The target was a type II toxin-antitoxin system RelE/ParE family toxin from Eubacteriales.

Target sequence: MSEREQYRLVISKRAAFQLRNHAVFAARLEERLAQRLMSDFQNAAEALTRMPFQAPYFDSDILPRKVYRKLLFGKRYLMLYKVQGQTIYIEFVADCRQDDTWLLQ

Starting antibody Fv: VH: QVQLVQSGAEVKKPGASVKVSCKASGYGFTVYNIHWVRQAPGQGLEWMGRIYPNSGDTKYAPRLQDRVTMTRDTSTSTVYMELSSLRSEDTAVYYCARDFILSPFDYWGQGTTVTVSS VL: DVVMTQSPLSLPVTLGQPASISCKSSQSLDDENVENNLHWFQQRPGQSPRRLIYKNYPDDSGVPDRFSGSGSGTDFTLKISRVEAEDVGVYYCMQDFHTPPTFGQGTRLEIK

Predicted starting complex, target first:
């Protein structure tokens, strides 16, 4: 009986930095906003380990087409990730209301 | 402050089952994985499996998969590990440890000694 | 499973002297833009493990500066610049890059 294989999840140094910065900014407004951000991120990331292809490709003039997928989490954040082999690489964490300058960091 | 408090020591006979609890406090219980790691006397650490409390999803070490069950109760912020068909080689200290993508295995329970003897 | 091999397995050290523990993995623990997924734990006598080093970086949670991690790929090192009496215990490396997570066999540090 074949069991659905769970994908390995890794976060890039850049994505981790971006996530922490968003949490710091949210905490300056209200501490529970930072807590919710981190919870929403972890829940979304865990869902990817079982359904890595659930999210559509992210179309951008800056990044290669059909490489990165966009997964929204919480009300206003997204993560960009790619799947290679059995590994999910979370490469960016951005606020949906920002322009694309976070892609150049 | 983050705490993981485990149930007390157990003495069991071969063929019995044991269920160890791990009660979490001081953090958002549902979004941190809980891993179980055991340590036989004088030996190193062996990973047993993990559970994600929000969904109840589990992953077990292949050599234990048919004897181990992990569950959670979100209303009490508690995770359970049950090991069945006990053998003398299951004598060990059993630890729970929490896991977050930015902070893996950062807090551990105090350990639960399980002794299997006839 | 990825095999983690520590050396030495027993490490007697004089107080105030440096100590070094090696950890080798059977597979690479890094990739493209992903840094080392190798962590170090200390288990003092009669206690549960405590994380010392996260991804070869010093842990922010009150770990003394005398502990440092280094290495990449398959070869990693934990260094203690000056051993103190409270450092007695067993040290484990652990990888969580490959499934399942696996631990080294441990290095027992003792004061001679």
């Amino acid at each position: 009986m074949s069991e659905r294989e769970q994908y390995r999840l890794v976060i890039s140094k850049r994505a981790a930095f971006q996530l922490r910065n968003h949490a710091v900014f949210a905490a300056r407004l209200e501490e529970r906003l930072a807590q919710r951000l981190m919870s929403d991120f972890q829940n979304a990331a865990e869902a990817l380990t079982r359904m890595p292809f659930q999210a559509p490709y992210f179309d951008s003039d800056i990044l290669p087409r059909k490489v990165y997928r966009k997964l929204l989490f919480g009300k206003r954040y997204l993560m960009l990730y790619k799947v290679q082999g059995q590994t999910i690489y979370i490469e960016f964490v951005a606020d949906c209301r920002q322009d694309d300058t976070w892609l150049l960091q | 402050q983050v705490q993981l408090v485990q149930s007390g020591a157990e003495v069991k006979k071969p063929g019995a089952s044991v269920k160890v609890s791990c009660k979490a406090s001081g953090y958002g219980f549902t979004v941190y994985n809980i891993h179980w790691v055991r340590q036989a006397p004088g030996q190193g650490l062996e990973w047993m499996g993990r559970i994600y409390p929000n969904s109840g999803d589990t992953k077990y070490a292949p050599r234990l998969q048919d004897r181990v069950t992990m569950t959670r109760d979100t209303s009490t912020s508690t995770v359970y590990m049950e090991l069945s068909s006990l053998r003398s080689e299951d004598t060990a200290v059993y630890y729970c440890a929490r896991d977050f993508i930015l902070s893996p295995f950062d807090y551990w329970g105090q350990g639960t000694t399980v002794t299997v003897s006839s | 499973d990825v095999v983690m091999t520590q050396s030495p397995l027993s490490l007697p050290v004089t107080l105030g002297q440096p100590a070094s523990i090696s950890c080798k993995s059977s597979q690479s623990l890094d990739d493209e833009n992903v840094e080392n997924n190798l962590h170090w734990f200390q288990q003092r006598p009669g206690q549960s493990p405590r994380r010392l080093i996260y991804k070869n970086y010093p842990d922010d949670s009150g770990v003394p500066d005398r502990f440092s991690g280094s290495g990449s790929g398959t070869d990693f090192t934990l260094k203690i610049s000056r051993v103190e009496a409270e450092d007695v215990g067993v040290y484990y490396c652990m990888q969580d890059f490959h499934t399942p997570p696996t631990f080294g066999q441990g290095t027992r540090l003792e004061i001679k």

All structures and effects on binding described here were computed rather than measured.

Going by the model, H:Y52->R/H:F100->N likely diminished binding severely. (H: and L: mark the antibody's heavy and light chains, target residues have no prefix, and each chain is numbered sequentially.) In CDR-H2, H:Y52 had hydrogen-bonded to N43 and rested against E46, while H:F100 in CDR-H3 had covered M38 and Q42. The variant could not be placed reliably, so no new contacts explain the drop. The starting design remained the template, meaning the best design so far and the base for further replacements.

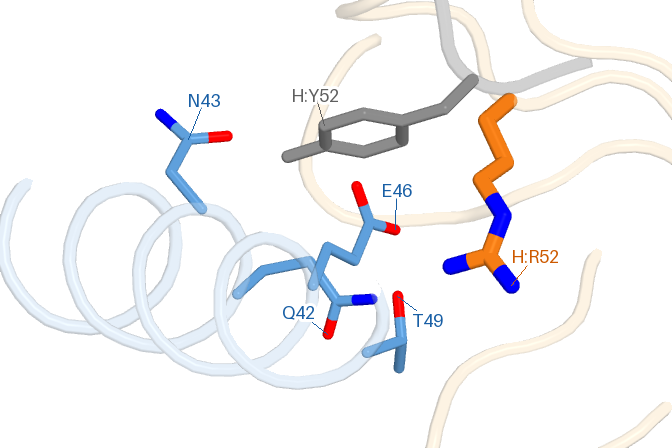
H:Y52->R beside target Q42, N43, E46 and T49, with the old side chain gray, the new one orange and the target residues blue. Here and below, any dashes link polar atoms that lie close in one sampled model; the text goes by what most predictions agree on, which may be fewer bonds.

For the L:D31->E design, predicted binding was stronger than the template's. Both acids at this CDR-L1 position lay against Y89 and hydrogen-bonded to it, so the contacts did not explain the gain, although glutamate's extra methylene may have allowed a more comfortable reach. L:E31 was carried forward.

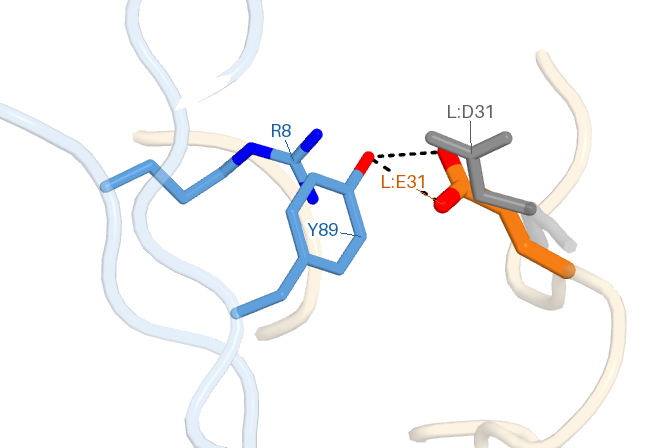
L:D31->E beside target R8 and Y89.

Set against that template, H:N33->Y/H:D57->N was modelled as a stronger binder. In CDR-H1, H:Y33 packed against E46, where asparagine had offered a hydrogen bond. In CDR-H2, H:N57 gave up aspartate's salt bridge to target R50 but still touched it, and formed hydrogen bonds to Q6 and E46. Nearby, H:S55 bonded to E46 and the H:T58 backbone to Q6, while H:R50 let go of Q6. Removing a negative charge near E46 may have helped, but this design could not separate the replacements. Both entered the template.

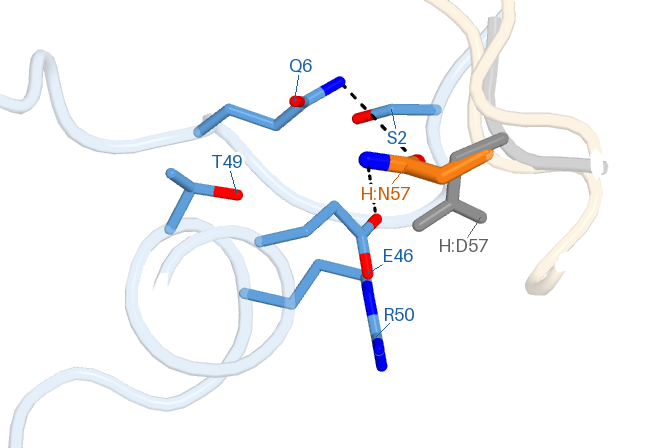
H:D57->N among target Q6, E46, T49 and R50.

The reversion H:Y33->N was expected to weaken binding greatly. Asparagine recovered its hydrogen bond to E46, and H:R50 gained a salt bridge there, but H:S55 and H:N57 lost their hydrogen bonds to the target. Tyrosine therefore mattered in its own right alongside H:N57, perhaps because its ring held E46 where CDR-H2 could reach it. H:Y33 stayed.

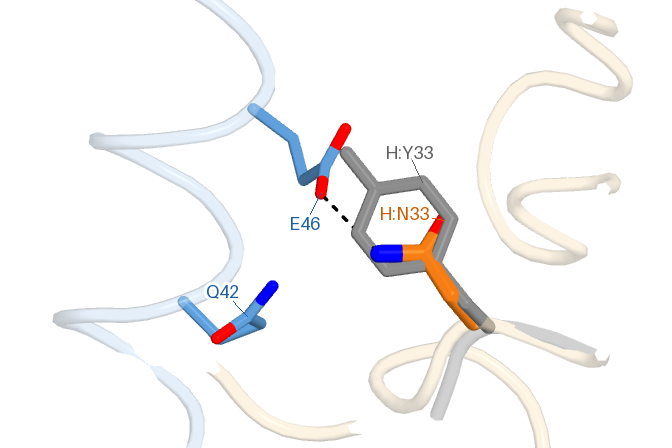
H:Y33->N beside target Q42 and E46.

With H:Y33->S/H:Y52->N in place, the antibody fell far short of the template in predicted binding. H:S33 only grazed Q42, with none of tyrosine's packing on E46. H:N52 hydrogen-bonded to N43 and E46 but no longer covered Q42, and H:N57 lost its hold on Q6, E46 and R50. Small polar groups apparently could not stand in for the pair of rings, and neither was kept.

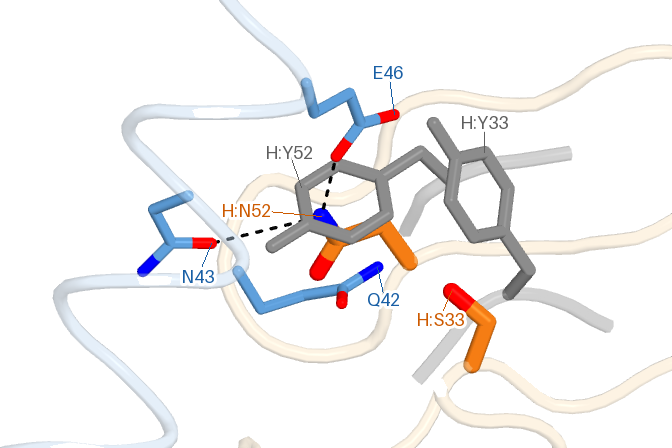
H:Y33->S/H:Y52->N beside target Q42, N43 and E46.

According to the model, H:V31->S/H:L102->D likely reduced binding sharply. In CDR-H1, H:S31 kept valine's contact with S39 and bonded to N43, which H:N54 released. In CDR-H3, leucine had nestled against L19 and R20, whereas H:D102 hardly reached R20 or M38 and formed no salt bridge. Putting a charge on a partly nonpolar patch was a plausible cause, though it was not tested alone. The template stood.

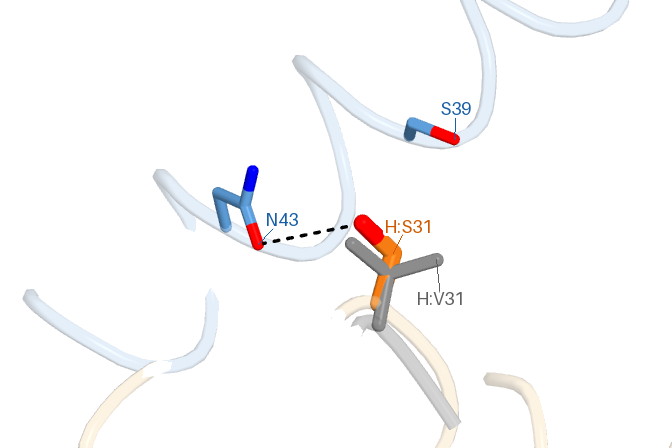
H:V31->S beside target S39 and N43.

For H:Y52->N/H:F100->T, computed binding was far weaker than the template's, and the pair was dropped. It removed the rings that had covered M38, Q42 and E46, and no trustworthy bound structure emerged. Lost packing along this helix was a reasonable guess, but neither replacement could be singled out.

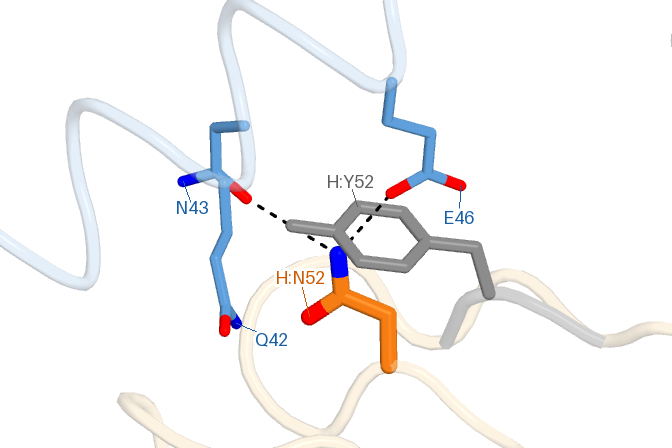
H:Y52->N beside target Q42, N43 and E46.

Compared with the template, L:V34->M was predicted to be an equivalent binder. This CDR-L1 side chain stayed on Y89 and exchanged V10 for S12, while L:E35 lost its salt bridge to R20. The longer, flexible methionine seemed to redistribute contacts without a net benefit, so valine stayed.

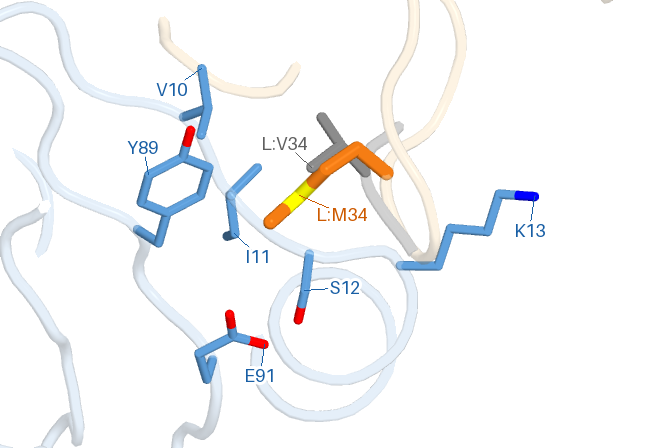
L:V34->M among target V10, S12, K13 and Y89.

L:F97->L was expected to leave binding about as it was. In CDR-L3, leucine preserved the backbone hydrogen bond to R8 and the contact with V10, losing only the ring's packing against R8. That suggested an aromatic side chain was optional here. With nothing gained, the template kept L:F97.

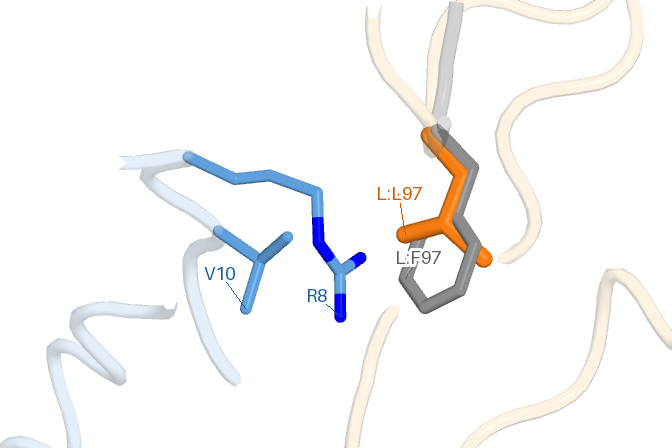
L:F97->L beside target R8 and V10.

Carrying H:Y52->N/L:E35->W, the antibody badly underperformed the template in the prediction. L:E35 in CDR-L1 had lain against K13 and A16 and paired with R20, so tryptophan removed a charge suited to that basic patch. The model gave no dependable arrangement to inspect, and because H:Y52->N had appeared in other poor designs, tryptophan's share was unknown. Both were discarded.

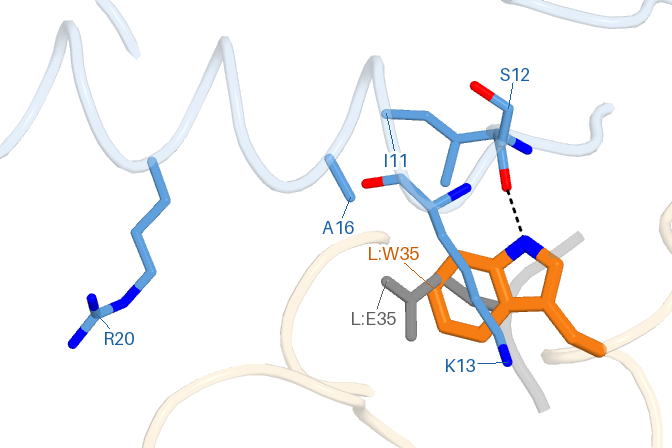
L:E35->W among target K13, A16 and R20.

The model indicated that H:Y33->E likely diminished binding by a wide margin. Glutamate gave up the packing on E46 and merely brushed Q42, while H:N57 and H:T58 lost their bonds to Q6. Repulsion from E46 may have added to the cost of removing the ring. Extra CDR-H3 contacts with F41 and I11 did not compensate, and tyrosine stayed.

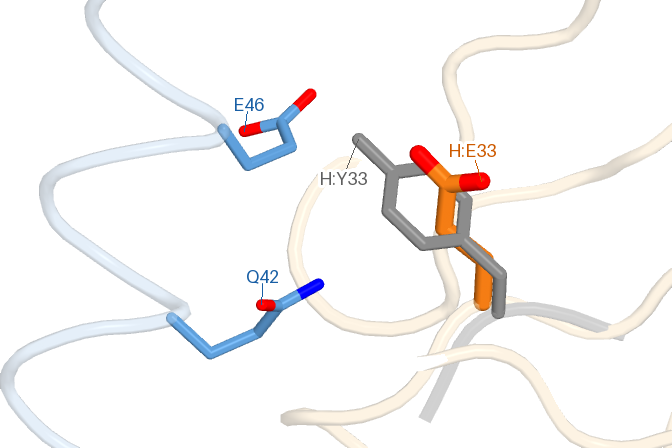
H:Y33->E beside target Q42 and E46.

For H:N57->T/L:T99->W, predicted binding was on par with the template's. H:T57 retained the hydrogen bond to E46 and the contact with target R50, and leaned on Q6 instead of bonding to it. In CDR-L3, L:T99 had only skimmed R8, and tryptophan found no lasting partner, so its bulk apparently went unused. Neither replacement was adopted.

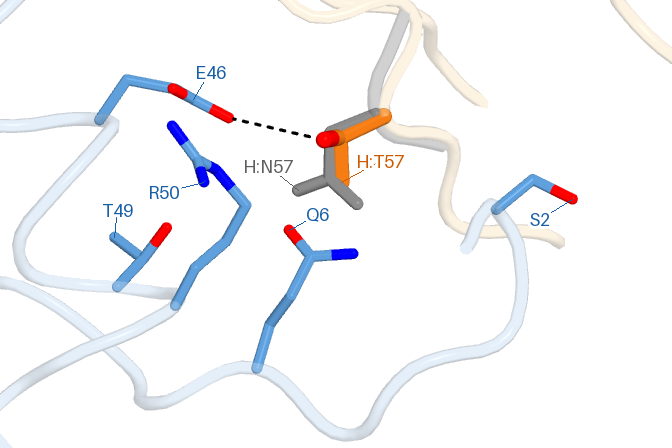
H:N57->T among target Q6, E46, T49 and R50.

Next to the template, H:F100->I was modelled as a comparable binder. Isoleucine kept the packing against Q42 but not M38, suggesting that a branched hydrophobic group was enough and the M38 contact was dispensable. The template retained H:F100.

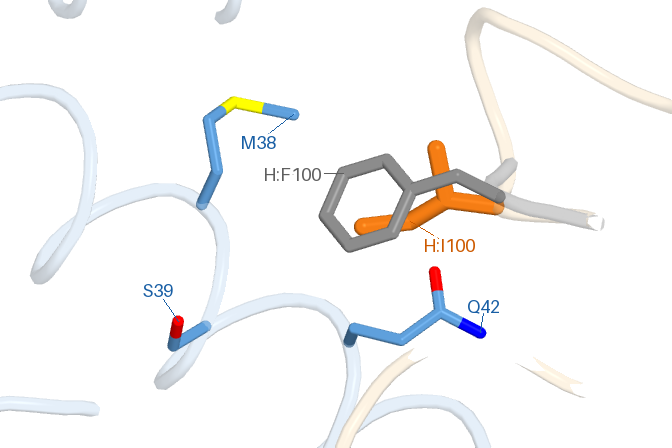
H:F100->I beside target M38, S39 and Q42.

H:Y33->K was expected to weaken binding drastically. Lysine formed a salt bridge with E46 where the ring had packed, yet H:S55 and H:N57 lost their hydrogen bonds to the target, and the design was set aside. Neutral, acidic and basic replacements had now all fared poorly here, which pointed to tyrosine's shape and its support of neighbouring contacts more than to charge.

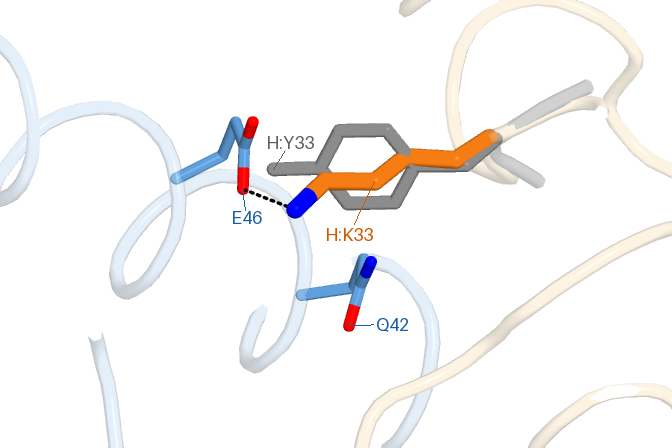
H:Y33->K beside target Q42 and E46.

With H:Y52->F in place, the antibody matched the template in computed binding. Phenylalanine lacked tyrosine's hydrogen bonds to the side chain and backbone of N43, but lay across Q42, N43 and E46. The ring thus seemed to matter more than the hydroxyl, consistent with the poor designs containing arginine or asparagine here, although each of those had a second replacement. H:Y52 stayed.

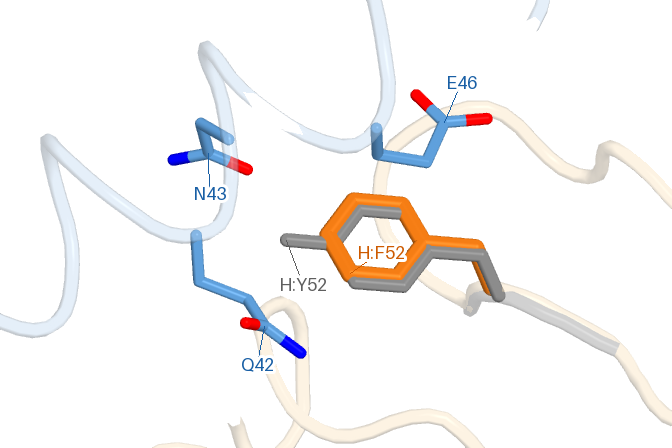
H:Y52->F beside target Q42, N43 and E46.

By the model's account, L:V34->Y likely had no real effect on binding. Tyrosine kept valine's contacts with V10 and Y89, reached S12 and hydrogen-bonded to E91. The added contacts did not explain the flat result, though the cost of stripping water from polar groups may have offset them. Valine was retained.

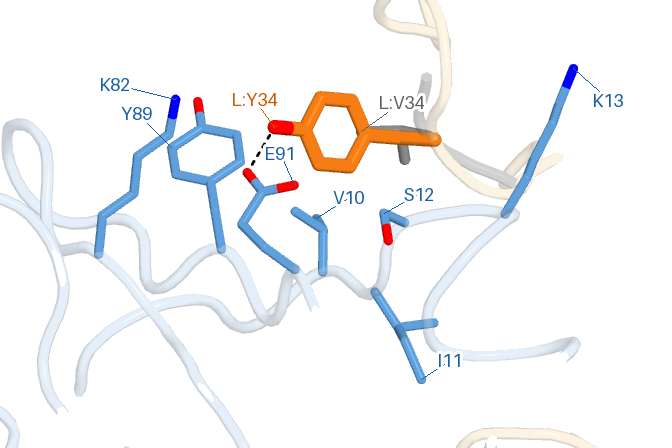
L:V34->Y among target V10, S12, Y89 and E91.

For H:I101->P, predicted binding was much weaker than the template's. Proline still packed against F41 and Q42 from CDR-H3, but the backbone hydrogen bond to Q42 disappeared and neighbouring H:L102 came off L19. Proline has no amide hydrogen to donate and restricts the backbone, which could account for both losses. It was not kept.

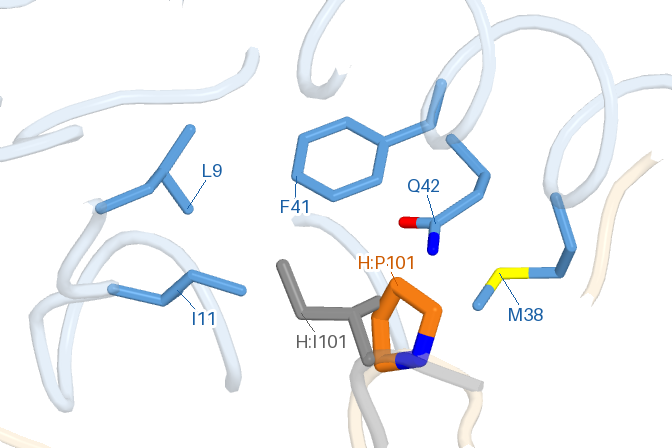
H:I101->P among target L9, I11, M38, F41 and Q42.

The best design overall carried H:N33->Y/H:D57->N/L:D31->E. It had a confidently modelled interface and was predicted to bind far better than the starting antibody.

Final design: VH: QVQLVQSGAEVKKPGASVKVSCKASGYGFTVYYIHWVRQAPGQGLEWMGRIYPNSGNTKYAPRLQDRVTMTRDTSTSTVYMELSSLRSEDTAVYYCARDFILSPFDYWGQGTTVTVSS VL: DVVMTQSPLSLPVTLGQPASISCKSSQSLDEENVENNLHWFQQRPGQSPRRLIYKNYPDDSGVPDRFSGSGSGTDFTLKISRVEAEDVGVYYCMQDFHTPPTFGQGTRLEIK

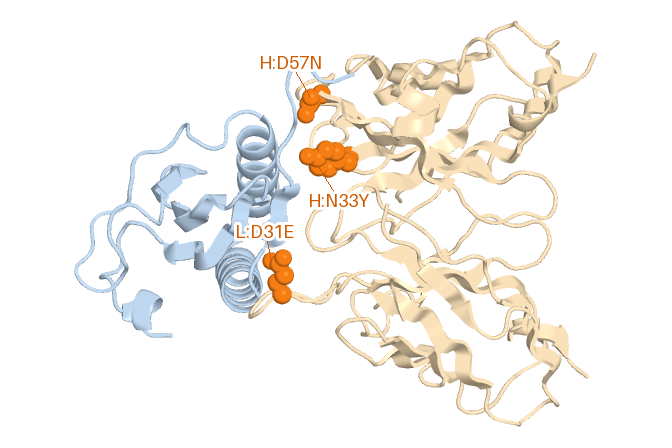
The whole final complex, with the target pale blue, the antibody pale orange and the side chains that differ from the start as orange spheres.

Taken together, the predictions favored aromatic rings against the target helix bearing Q42, N43 and E46: tyrosine at H:33, and tyrosine or phenylalanine at H:52. Beside them, they favored a neutral hydrogen-bonding residue at H:57, with asparagine retained and threonine tolerated in a paired design. In CDR-H3 they favored hydrophobic side chains: phenylalanine or isoleucine at H:100, isoleucine at H:101 with its backbone free to bond to Q42, and probably leucine at H:102 against L19 and R20.

On the light chain, the predictions preferred glutamate to aspartate at L:31, where in the final model it bonded to Y89 and formed a salt bridge with R8. L:E35 suited the basic patch at K13 and R20, though it was never tested alone, while L:34 and L:97 accepted other hydrophobic or aromatic residues without gain. The changes to avoid were replacing H:Y33 with a small polar or charged residue, even one that bonded to E46, and putting proline at H:101. Paired designs also argued against removing the ring at H:52 or placing an acid at H:102.